# A minibinder on the sheet and loops of Rpo8

A tryptophan, set beside a glycine in a loop between two strands, was the landmark of this binding site. The target was Rpo8, a subunit of the DNA-directed RNA polymerase of Ignisphaera aggregans, and the binder was a 63-residue miniprotein that met it with four strands and nearby loops. All structures and outcomes here were computed predictions, not measurements.

Target sequence: MECGGDVVSVELKCSVSDVEDSYIPGVKIITMQCDRGQIKMDIHRDLNPVEKGGTINVGIYKYKPDYVKGVDFVAHGYVVTKRRQDGITKIYISLWGYIVIISTSDDTIESMFGPMDKVYIKLWK

Starting binder: MDVEEIIKELEKKGYTLVRHLEEISPDYVDFLVFYKKDDEGAYLLEVFVDKNGKPSYKLNRLN

Backbone model:
Amino acid sequence: MECGGDVVSVELKCSVSDVEDSYIPGVKIITMQCDRGQIKMDIHRDLNPVEKGGTINVGIYKYKPDYVKGVDFVAHGYVVTKRRQDGITKIYISLWGYIVIISTSDDTIESMFGPMDKVYIKLWK
Amino acid sequence: MDVEEIIKELEKKGYTLVRHLEEISPDYVDFLVFYKKDDEGAYLLEVFVDKNGKPSYKLNRLN
């Protein structure tokens, strides 16, 4: 396989450091500190599996992942843009209006994403 | 039209601005997300505005 260096998924272990209200009714903005970066994301309160201080696994995939239906959070979307400054990359993902922001200094994660790439986000315990 | 004019026009139609990202790429200056709820449902509207001020729209119904 000539493409043997392509990264198509990343999984992070995260803890929720903050939960705040979005301007979108019923939606929370959760901030997670993870082993390989920070993730800030919009999520409807009824779909959010974790509270402030809790831990959660987050996966980002360029394919539809396996998941436990009715238990795991899974959504698809696309990369809006990525920005790099001072060794930190911010990757902005839209789940069709719900925003996910990944902040990382990990070059493997940075190299995974290009503008308008289709992605899936999974949260599981 | 420019980004501020687009925002004003959408606000007249009942949309609330939720997100505004500037300088997102060489070809698109702005990315905006709006929320609206009316008799027919609730919506998120994504707007990409190019460097000439031309908007592109993607509508997501939340019901």

Every mutation was made in the binder. Each variant was built from, and compared with, the best design so far, called the reference, and its mutations were carried forward only if it ranked better.

## The central strands and the sheet edge

The first variant changed leucine 44 to tyrosine. In the binder's third strand, the leucine had rested against the target's Ile24, Gly97 and Tyr98. The variant was predicted to bind far worse, and no reliable bound arrangement emerged. Glycine has no side chain and lets a partner approach closely, so there was probably too little room for a rigid aromatic ring.

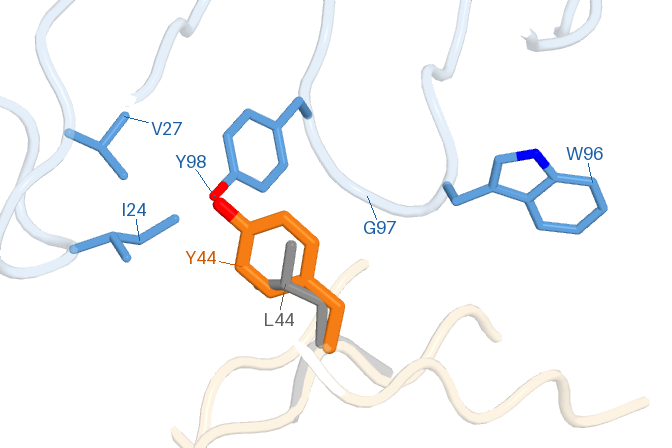
Leucine 44 to tyrosine, with the old side chain in gray, the new one in orange, and target Ile24, Val27, Trp96, Gly97 and Tyr98 in blue. The close-ups each come from a single predicted structure, whose polar contacts are dashed; a bond that most other predictions lack is treated as absent in the text.

Arginine 19 to asparagine was paired with isoleucine 24 to leucine. The arginine had formed a salt bridge with target Asp42 and touched Ile99, while the isoleucine lay against target Thr81 and hydrogen bonded to it through the backbone. The pair was predicted to be tolerated, ranking about level with the reference, and was not kept. Packing on Ile99 and Thr81 survived, but the salt bridge and backbone bond disappeared, as did a bond from binder Glu46 to the backbone of target Gly97. These polar contacts were apparently dispensable, unless one mutation compensated for the other.

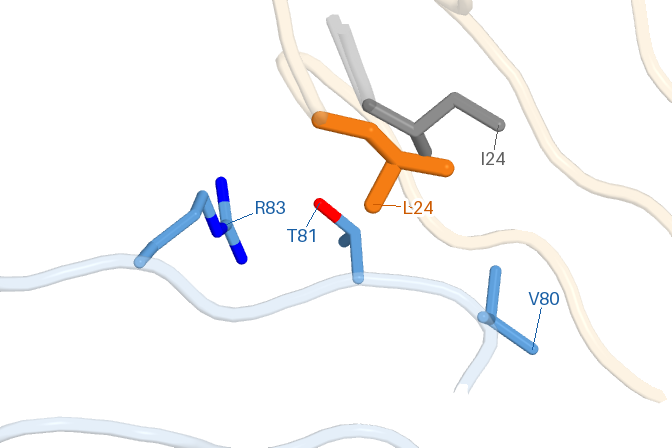
Isoleucine 24 to leucine, beside target Val80, Thr81 and Arg83.

In the first strand, leucine 21 to isoleucine altered a residue lying against target Tyr92. This variant ranked better and became the reference. Ile21 still met Tyr92, and binder Ile24 now reached target Val80, although the bond from Glu46 to target Gly97 was lost. Isoleucine branches at its beta carbon and favors extended backbones, so it may have steadied the strand and the following loop.

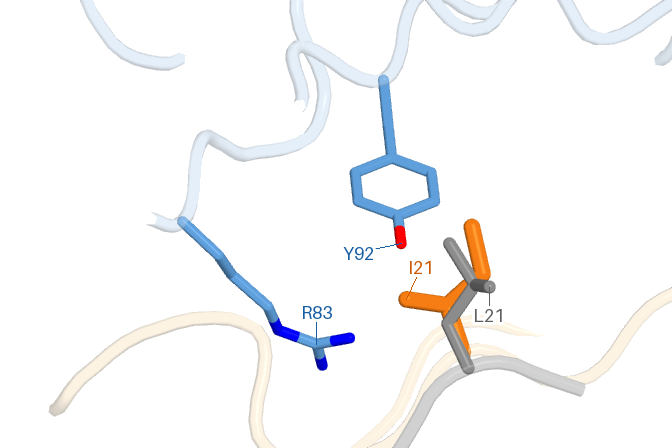
Leucine 21 to isoleucine, near target Arg83 and Tyr92.

The second strand received phenylalanine 31 to histidine and valine 33 to leucine. The phenylalanine had covered target Val80, and the valine had sat against target Gly97 and Ile99. Together the mutations were predicted to be severely damaging, and the binder could not be placed with confidence. A polar ring on a hydrophobic patch, or a longer side chain in a tight space, could each have been responsible.

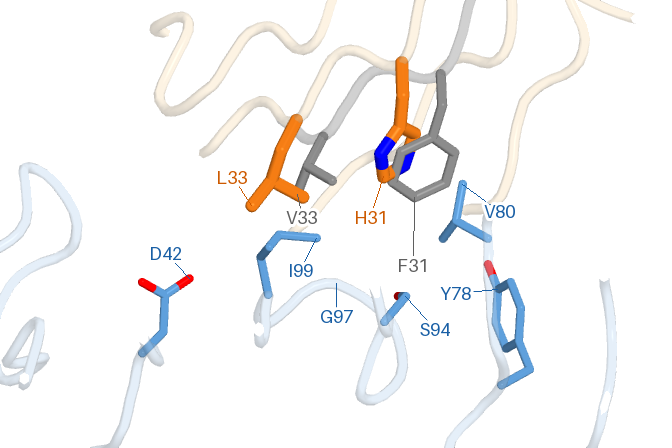
Phenylalanine 31 to histidine and valine 33 to leucine, facing target Tyr78, Val80, Ser94, Gly97 and Ile99.

## Around the target's Tyr78

Another variant combined isoleucine 21 to tyrosine with phenylalanine 48 to tyrosine, at positions that had touched target Tyr92 and Tyr78, respectively. It was predicted to bind worse. Tyr21 spread across target Tyr92, Ile99 and Ile101, and Tyr48 traded packing for a hydrogen bond to Tyr78. Some contacts appeared elsewhere, but others vanished, including the backbone bond from binder Glu22 to target Arg83. The larger side chains may have shifted the sheet, though neither could be blamed alone.

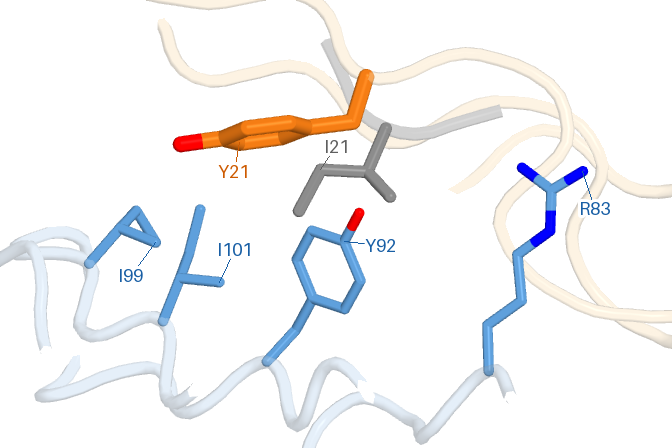
Isoleucine 21 to tyrosine, among target Arg83, Tyr92, Ile99 and Ile101.

Isoleucine 24 to glutamine came with phenylalanine 48 to lysine. The isoleucine had contacted target Val80 and Thr81, and the phenylalanine had leaned on Tyr78. The result ranked far worse and yielded no dependable model of the complex. Putting flexible, polar side chains at both positions probably removed too much hydrophobic contact.

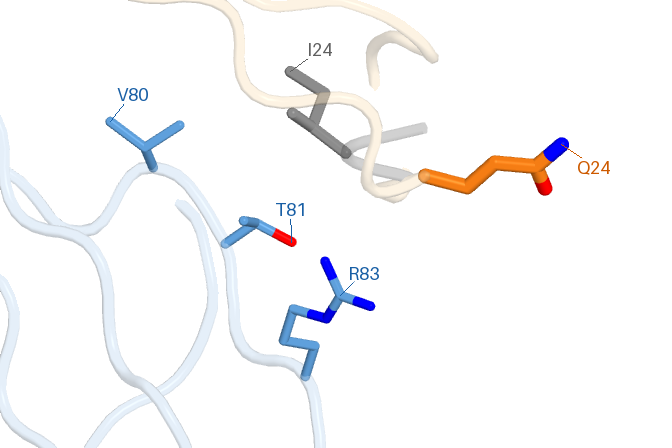
Isoleucine 24 to glutamine, with target Val80, Thr81 and Arg83.

Phenylalanine 48 to asparagine changed only the ring that lay against target Tyr78. The mutation was predicted to diminish binding. Asn48 made no lasting contact with the target, and the return of the bond between binder Glu46 and target Gly97 did not make up for it. A short amide seemed unable to replace the reach and broad face of a phenyl ring.

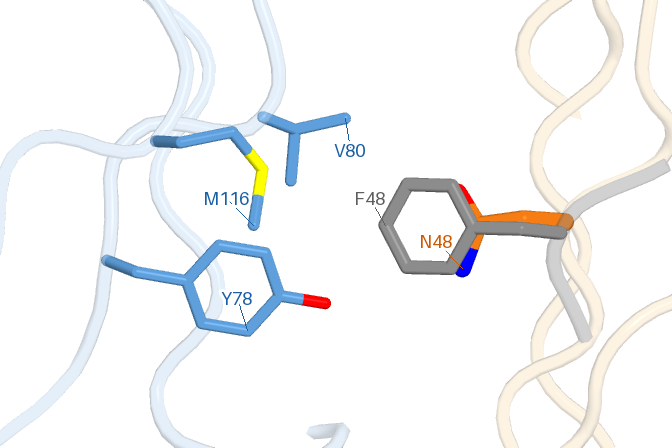
Phenylalanine 48 to asparagine, opposite target Tyr78, Val80 and Met116.

## The flanks of the interface

Glutamate 22 to proline was tried with leucine 62 to isoleucine. The glutamate's backbone had hydrogen bonded to target Arg83, and the leucine, near the binder's C terminus, had touched target Tyr98. The pair was predicted to be advantageous, and both mutations entered the reference. The new residues made the same contacts as the old, leaving the gain unexplained. Proline can still accept a hydrogen bond at its carbonyl and may have stiffened the strand's end, but its effect was not isolated.

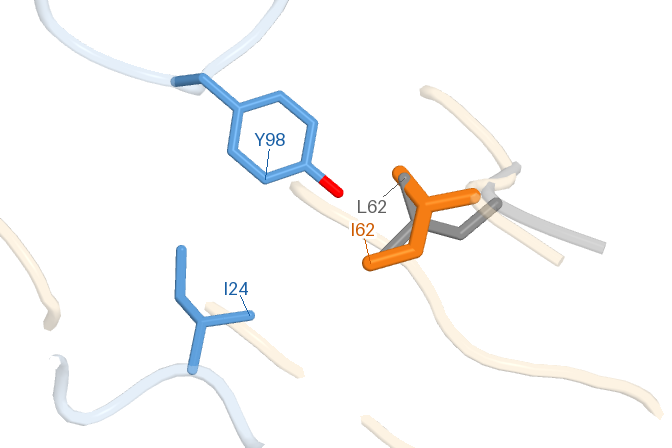
Leucine 62 to isoleucine, next to target Ile24 and Tyr98.

Valine 18 to leucine and lysine 58 to tryptophan altered the first and fourth strands, where the valine had met target Ile24 and the lysine had lain along target Trp96. This combination ranked worse. Leu18 added a contact with target Tyr23, but Trp58 found no stable partner, and binder Asn60 stopped packing against Trp96. Losses around the target's tryptophan plausibly outweighed the gains elsewhere.

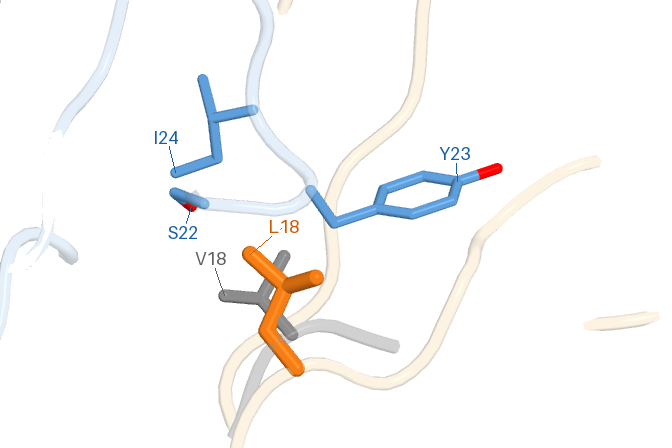
Valine 18 to leucine, alongside target Ser22, Tyr23 and Ile24.

Glutamate 23 to aspartate, at a loop position that only grazed target Arg83, accompanied phenylalanine 48 to leucine, opposite target Tyr78. The two were predicted to be harmful. Asp23 remained at the margin, and Leu48 merely brushed target Tyr78 and Met116, although binder Phe31 gained contact with Ile99. Thinner packing at position 48 was the likelier cause.

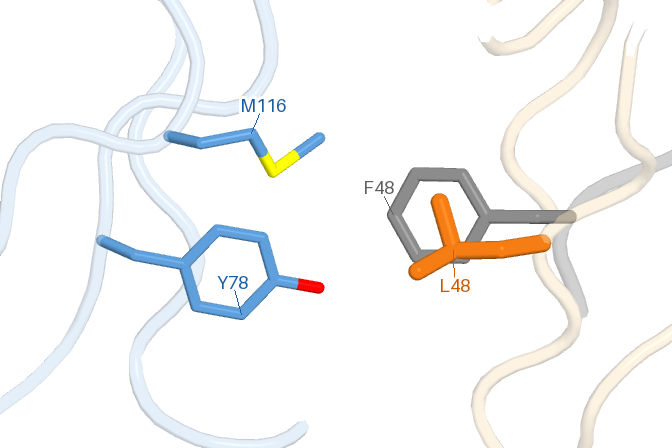
Phenylalanine 48 to leucine, with target Tyr78 and Met116.

## The first strand and its loop

Isoleucine 21 to leucine restored the starting residue at the contact with target Tyr92. The variant was predicted to bind worse, so isoleucine stayed. Leu21 still touched Tyr92, but binder Ile24 lost target Val80. This mirrored the earlier swap and supported the idea that branching at position 21 helped to seat the neighboring loop.

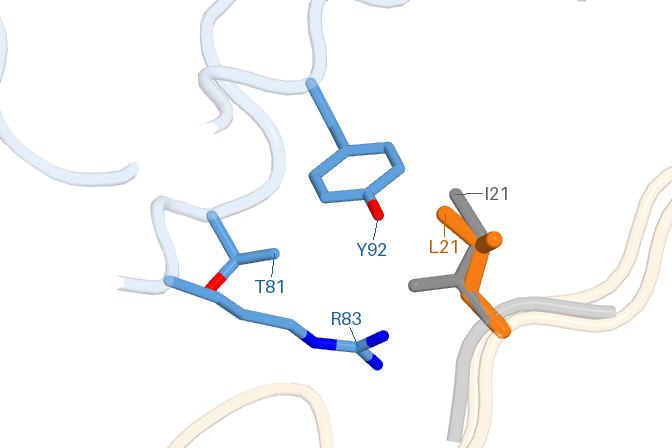
Isoleucine 21 to leucine, near target Thr81, Arg83 and Tyr92.

Arginine 19 to tyrosine replaced the residue that paired with the charge of target Asp42 and rested on Ile99. It was predicted to boost binding and was carried forward. Tyr19 hydrogen bonded to Asp42 and packed against both Asp42 and Ile99. An exposed salt bridge often yields little because water competes for both charges, and the ring probably offered firmer packing while still giving the aspartate a partner.

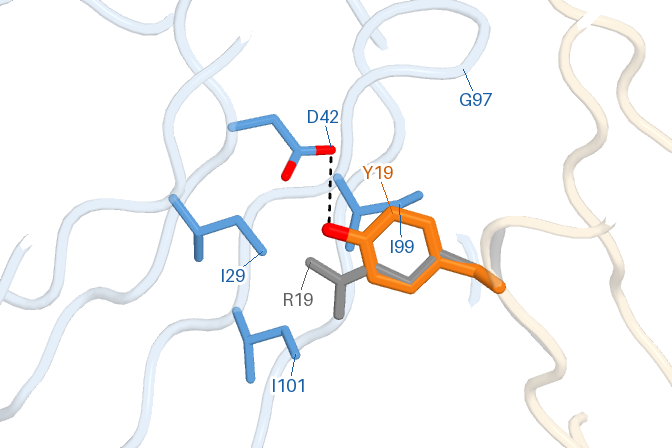
Arginine 19 to tyrosine, among target Ile29, Asp42, Gly97, Ile99 and Ile101.

Isoleucine 24 to asparagine changed the loop residue that covered target Val80 and Thr81 and made a backbone bond to the latter. It ranked worse. Asn24 hydrogen bonded to Thr81 and lay against Thr81 and Arg83, but the Val80 contact and the backbone bond were gone. The amide was probably a poor exchange for a nonpolar side chain, since it must shed water to make its bond.

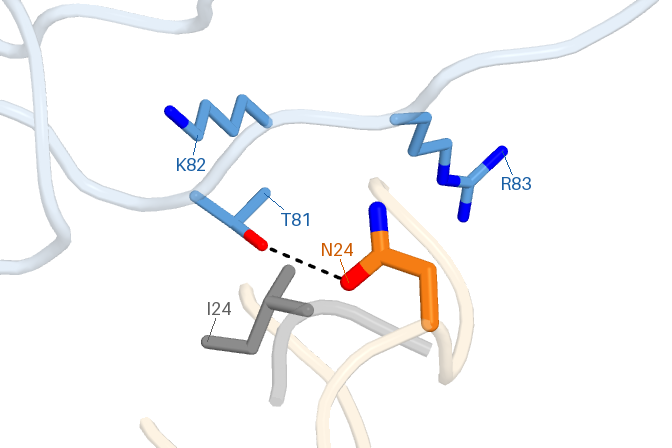
Isoleucine 24 to asparagine, with the old binder laid onto the new pose, beside target Thr81, Lys82 and Arg83.

At the same contact with target Val80 and Thr81, isoleucine 24 to valine shortened the side chain by one carbon. This was predicted to be harmless but no improvement, and the reference kept isoleucine. Val24 preserved the packing and the backbone bond, although binder Asn60 eased away from target Trp96. A smaller branched, nonpolar residue appeared to be enough.

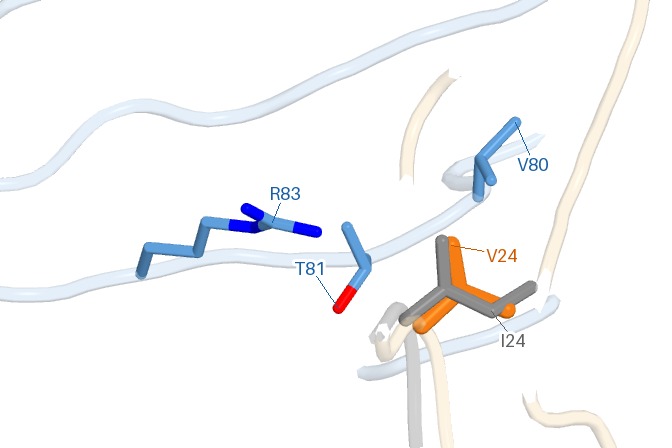
Isoleucine 24 to valine, against target Val80, Thr81 and Arg83.

## The sheet face and the outlying loops

Phenylalanine 48 to leucine was then made alone, again replacing the ring against target Tyr78. The mutation was predicted to be damaging. Leu48 scarcely reached Tyr78. Binder Phe31 gained contacts and Glu46 regained its bond to target Gly97, while Val33 and Asn60 lost packing on target Ile99 and Trp96. Hydrophobic character alone seemed insufficient here without the size and flat shape of phenylalanine.

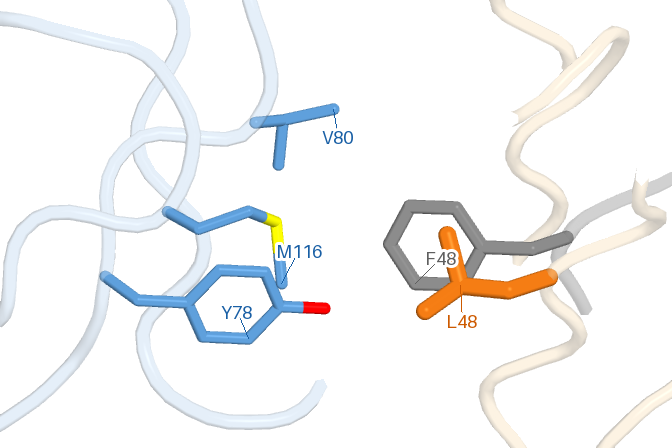
Phenylalanine 48 to leucine, facing target Tyr78, Val80 and Met116.

Tyrosine 35 to histidine was combined with leucine 44 to tyrosine. Tyr35 had covered target Ile24 and Pro25, and Leu44 had fitted against target Ile24, Gly97 and Tyr98. The variant ranked far worse. His35 lost Pro25, whereas Tyr44 retained the leucine's partners. Since Tyr44 had also fared badly alone, crowding there was a likely contributor: touching the same residues need not mean fitting them equally well.

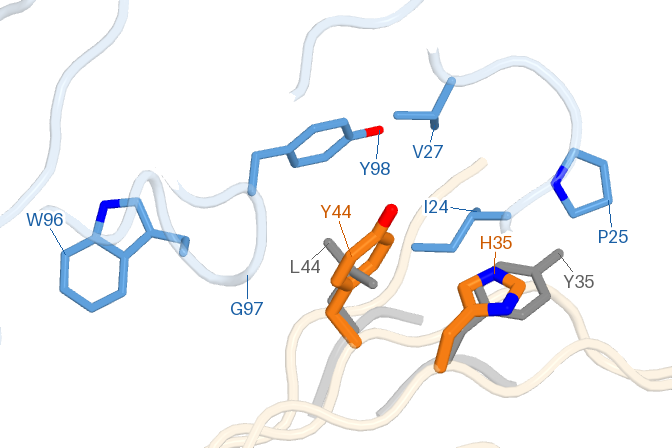
Leucine 44 to tyrosine and tyrosine 35 to histidine, with target Ile24, Pro25, Trp96, Gly97 and Tyr98.

Aspartate 2 to threonine and aspartate 27 to proline changed two loop residues that had no persistent contact with the target. The pair was predicted to be helpful and joined the reference. Neither new residue settled against the target, but binder Ser25 gained a hydrogen bond to target Thr81 as binder Ile24 lost its own. Ser25 also reached target Pro115, and Phe31 met target Ser94. Proline may have reshaped the nearby loop, although a contribution from Thr2 or from the reduced negative charge could not be excluded.

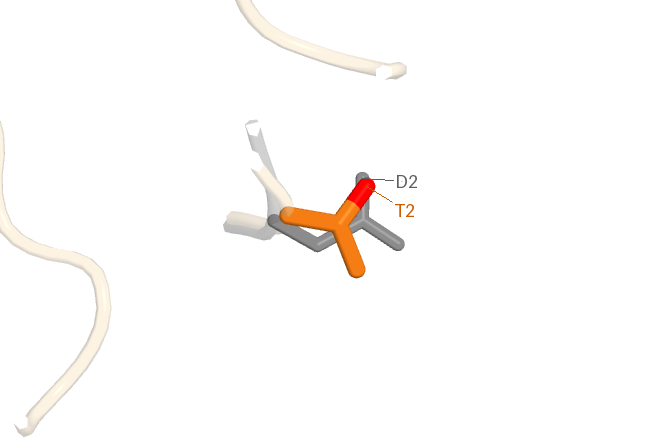
Aspartate 2 to threonine, with no target residue close enough to be drawn.

Tyrosine 19 to alanine was made with phenylalanine 31 to methionine. The tyrosine had engaged target Asp42 and Ile99, and the phenylalanine had covered target Val80 and Ser94. These mutations were predicted to diminish binding. Ala19 lost Asp42 and only skimmed Ile99, while Met31 held Val80 but not Ser94. Removing either ring could have loosened the interface.

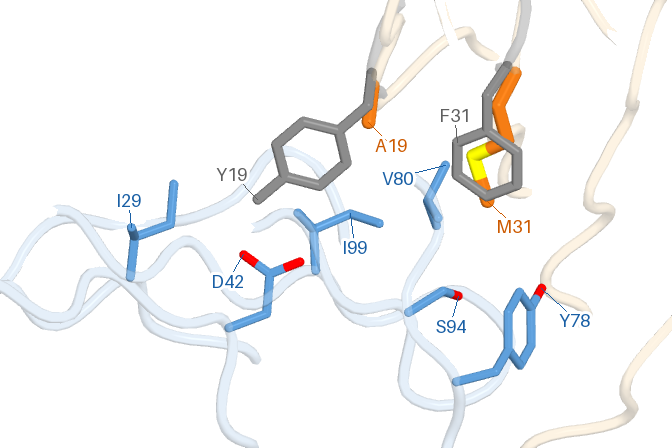
Phenylalanine 31 to methionine and tyrosine 19 to alanine, near target Asp42, Tyr78, Val80, Ser94 and Ile99.

## The interface as a whole

The best design carried aspartate 2 to threonine, arginine 19 to tyrosine, leucine 21 to isoleucine, glutamate 22 to proline, aspartate 27 to proline and leucine 62 to isoleucine. It ranked far better than the start, and its interface was predicted with confidence.

Final binder: MTVEEIIKELEKKGYTLVYHIPEISPPYVDFLVFYKKDDEGAYLLEVFVDKNGKPSYKLNRIN

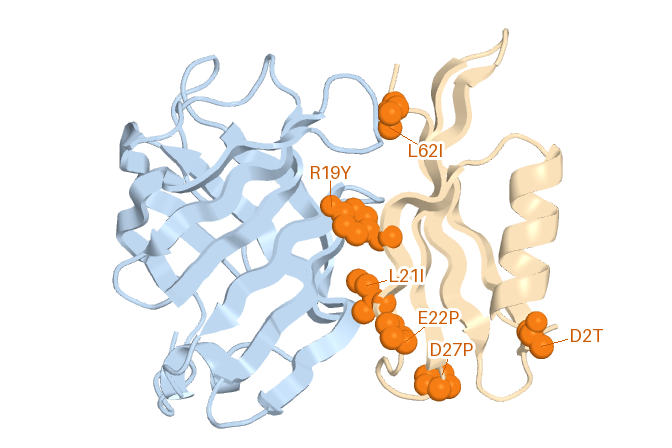
The whole final complex, with the target in pale blue, the binder in pale orange, and side chains that differ from the start as orange spheres.

The predictions favored a closely fitted, largely nonpolar sheet. At its center, binder Val33 and Leu44 lay over target Gly97, surrounded by aromatic rings: Phe31 on target Val80, Tyr35 on target Ile24 and Pro25, and Phe48 on target Tyr78. Binder Glu46 hydrogen bonded to target Tyr78 and Ser94, and Asn60 to the backbone of Trp96, though neither binder position was varied.

Along the edge, the predictions preferred tyrosine at binder position 19 for target Asp42 and Ile99, isoleucine at 21 for Tyr92, and a branched nonpolar residue at 24 beside Thr81. Prolines at 22 and 27 were favored too, each only as part of a pair. The changes to avoid, by these predictions, were tyrosine at 44, a polar side chain at 24, smaller or more polar replacements for Phe48, and histidine at 31 together with leucine at 33. An added hydrogen bond generally did not make up for lost packing.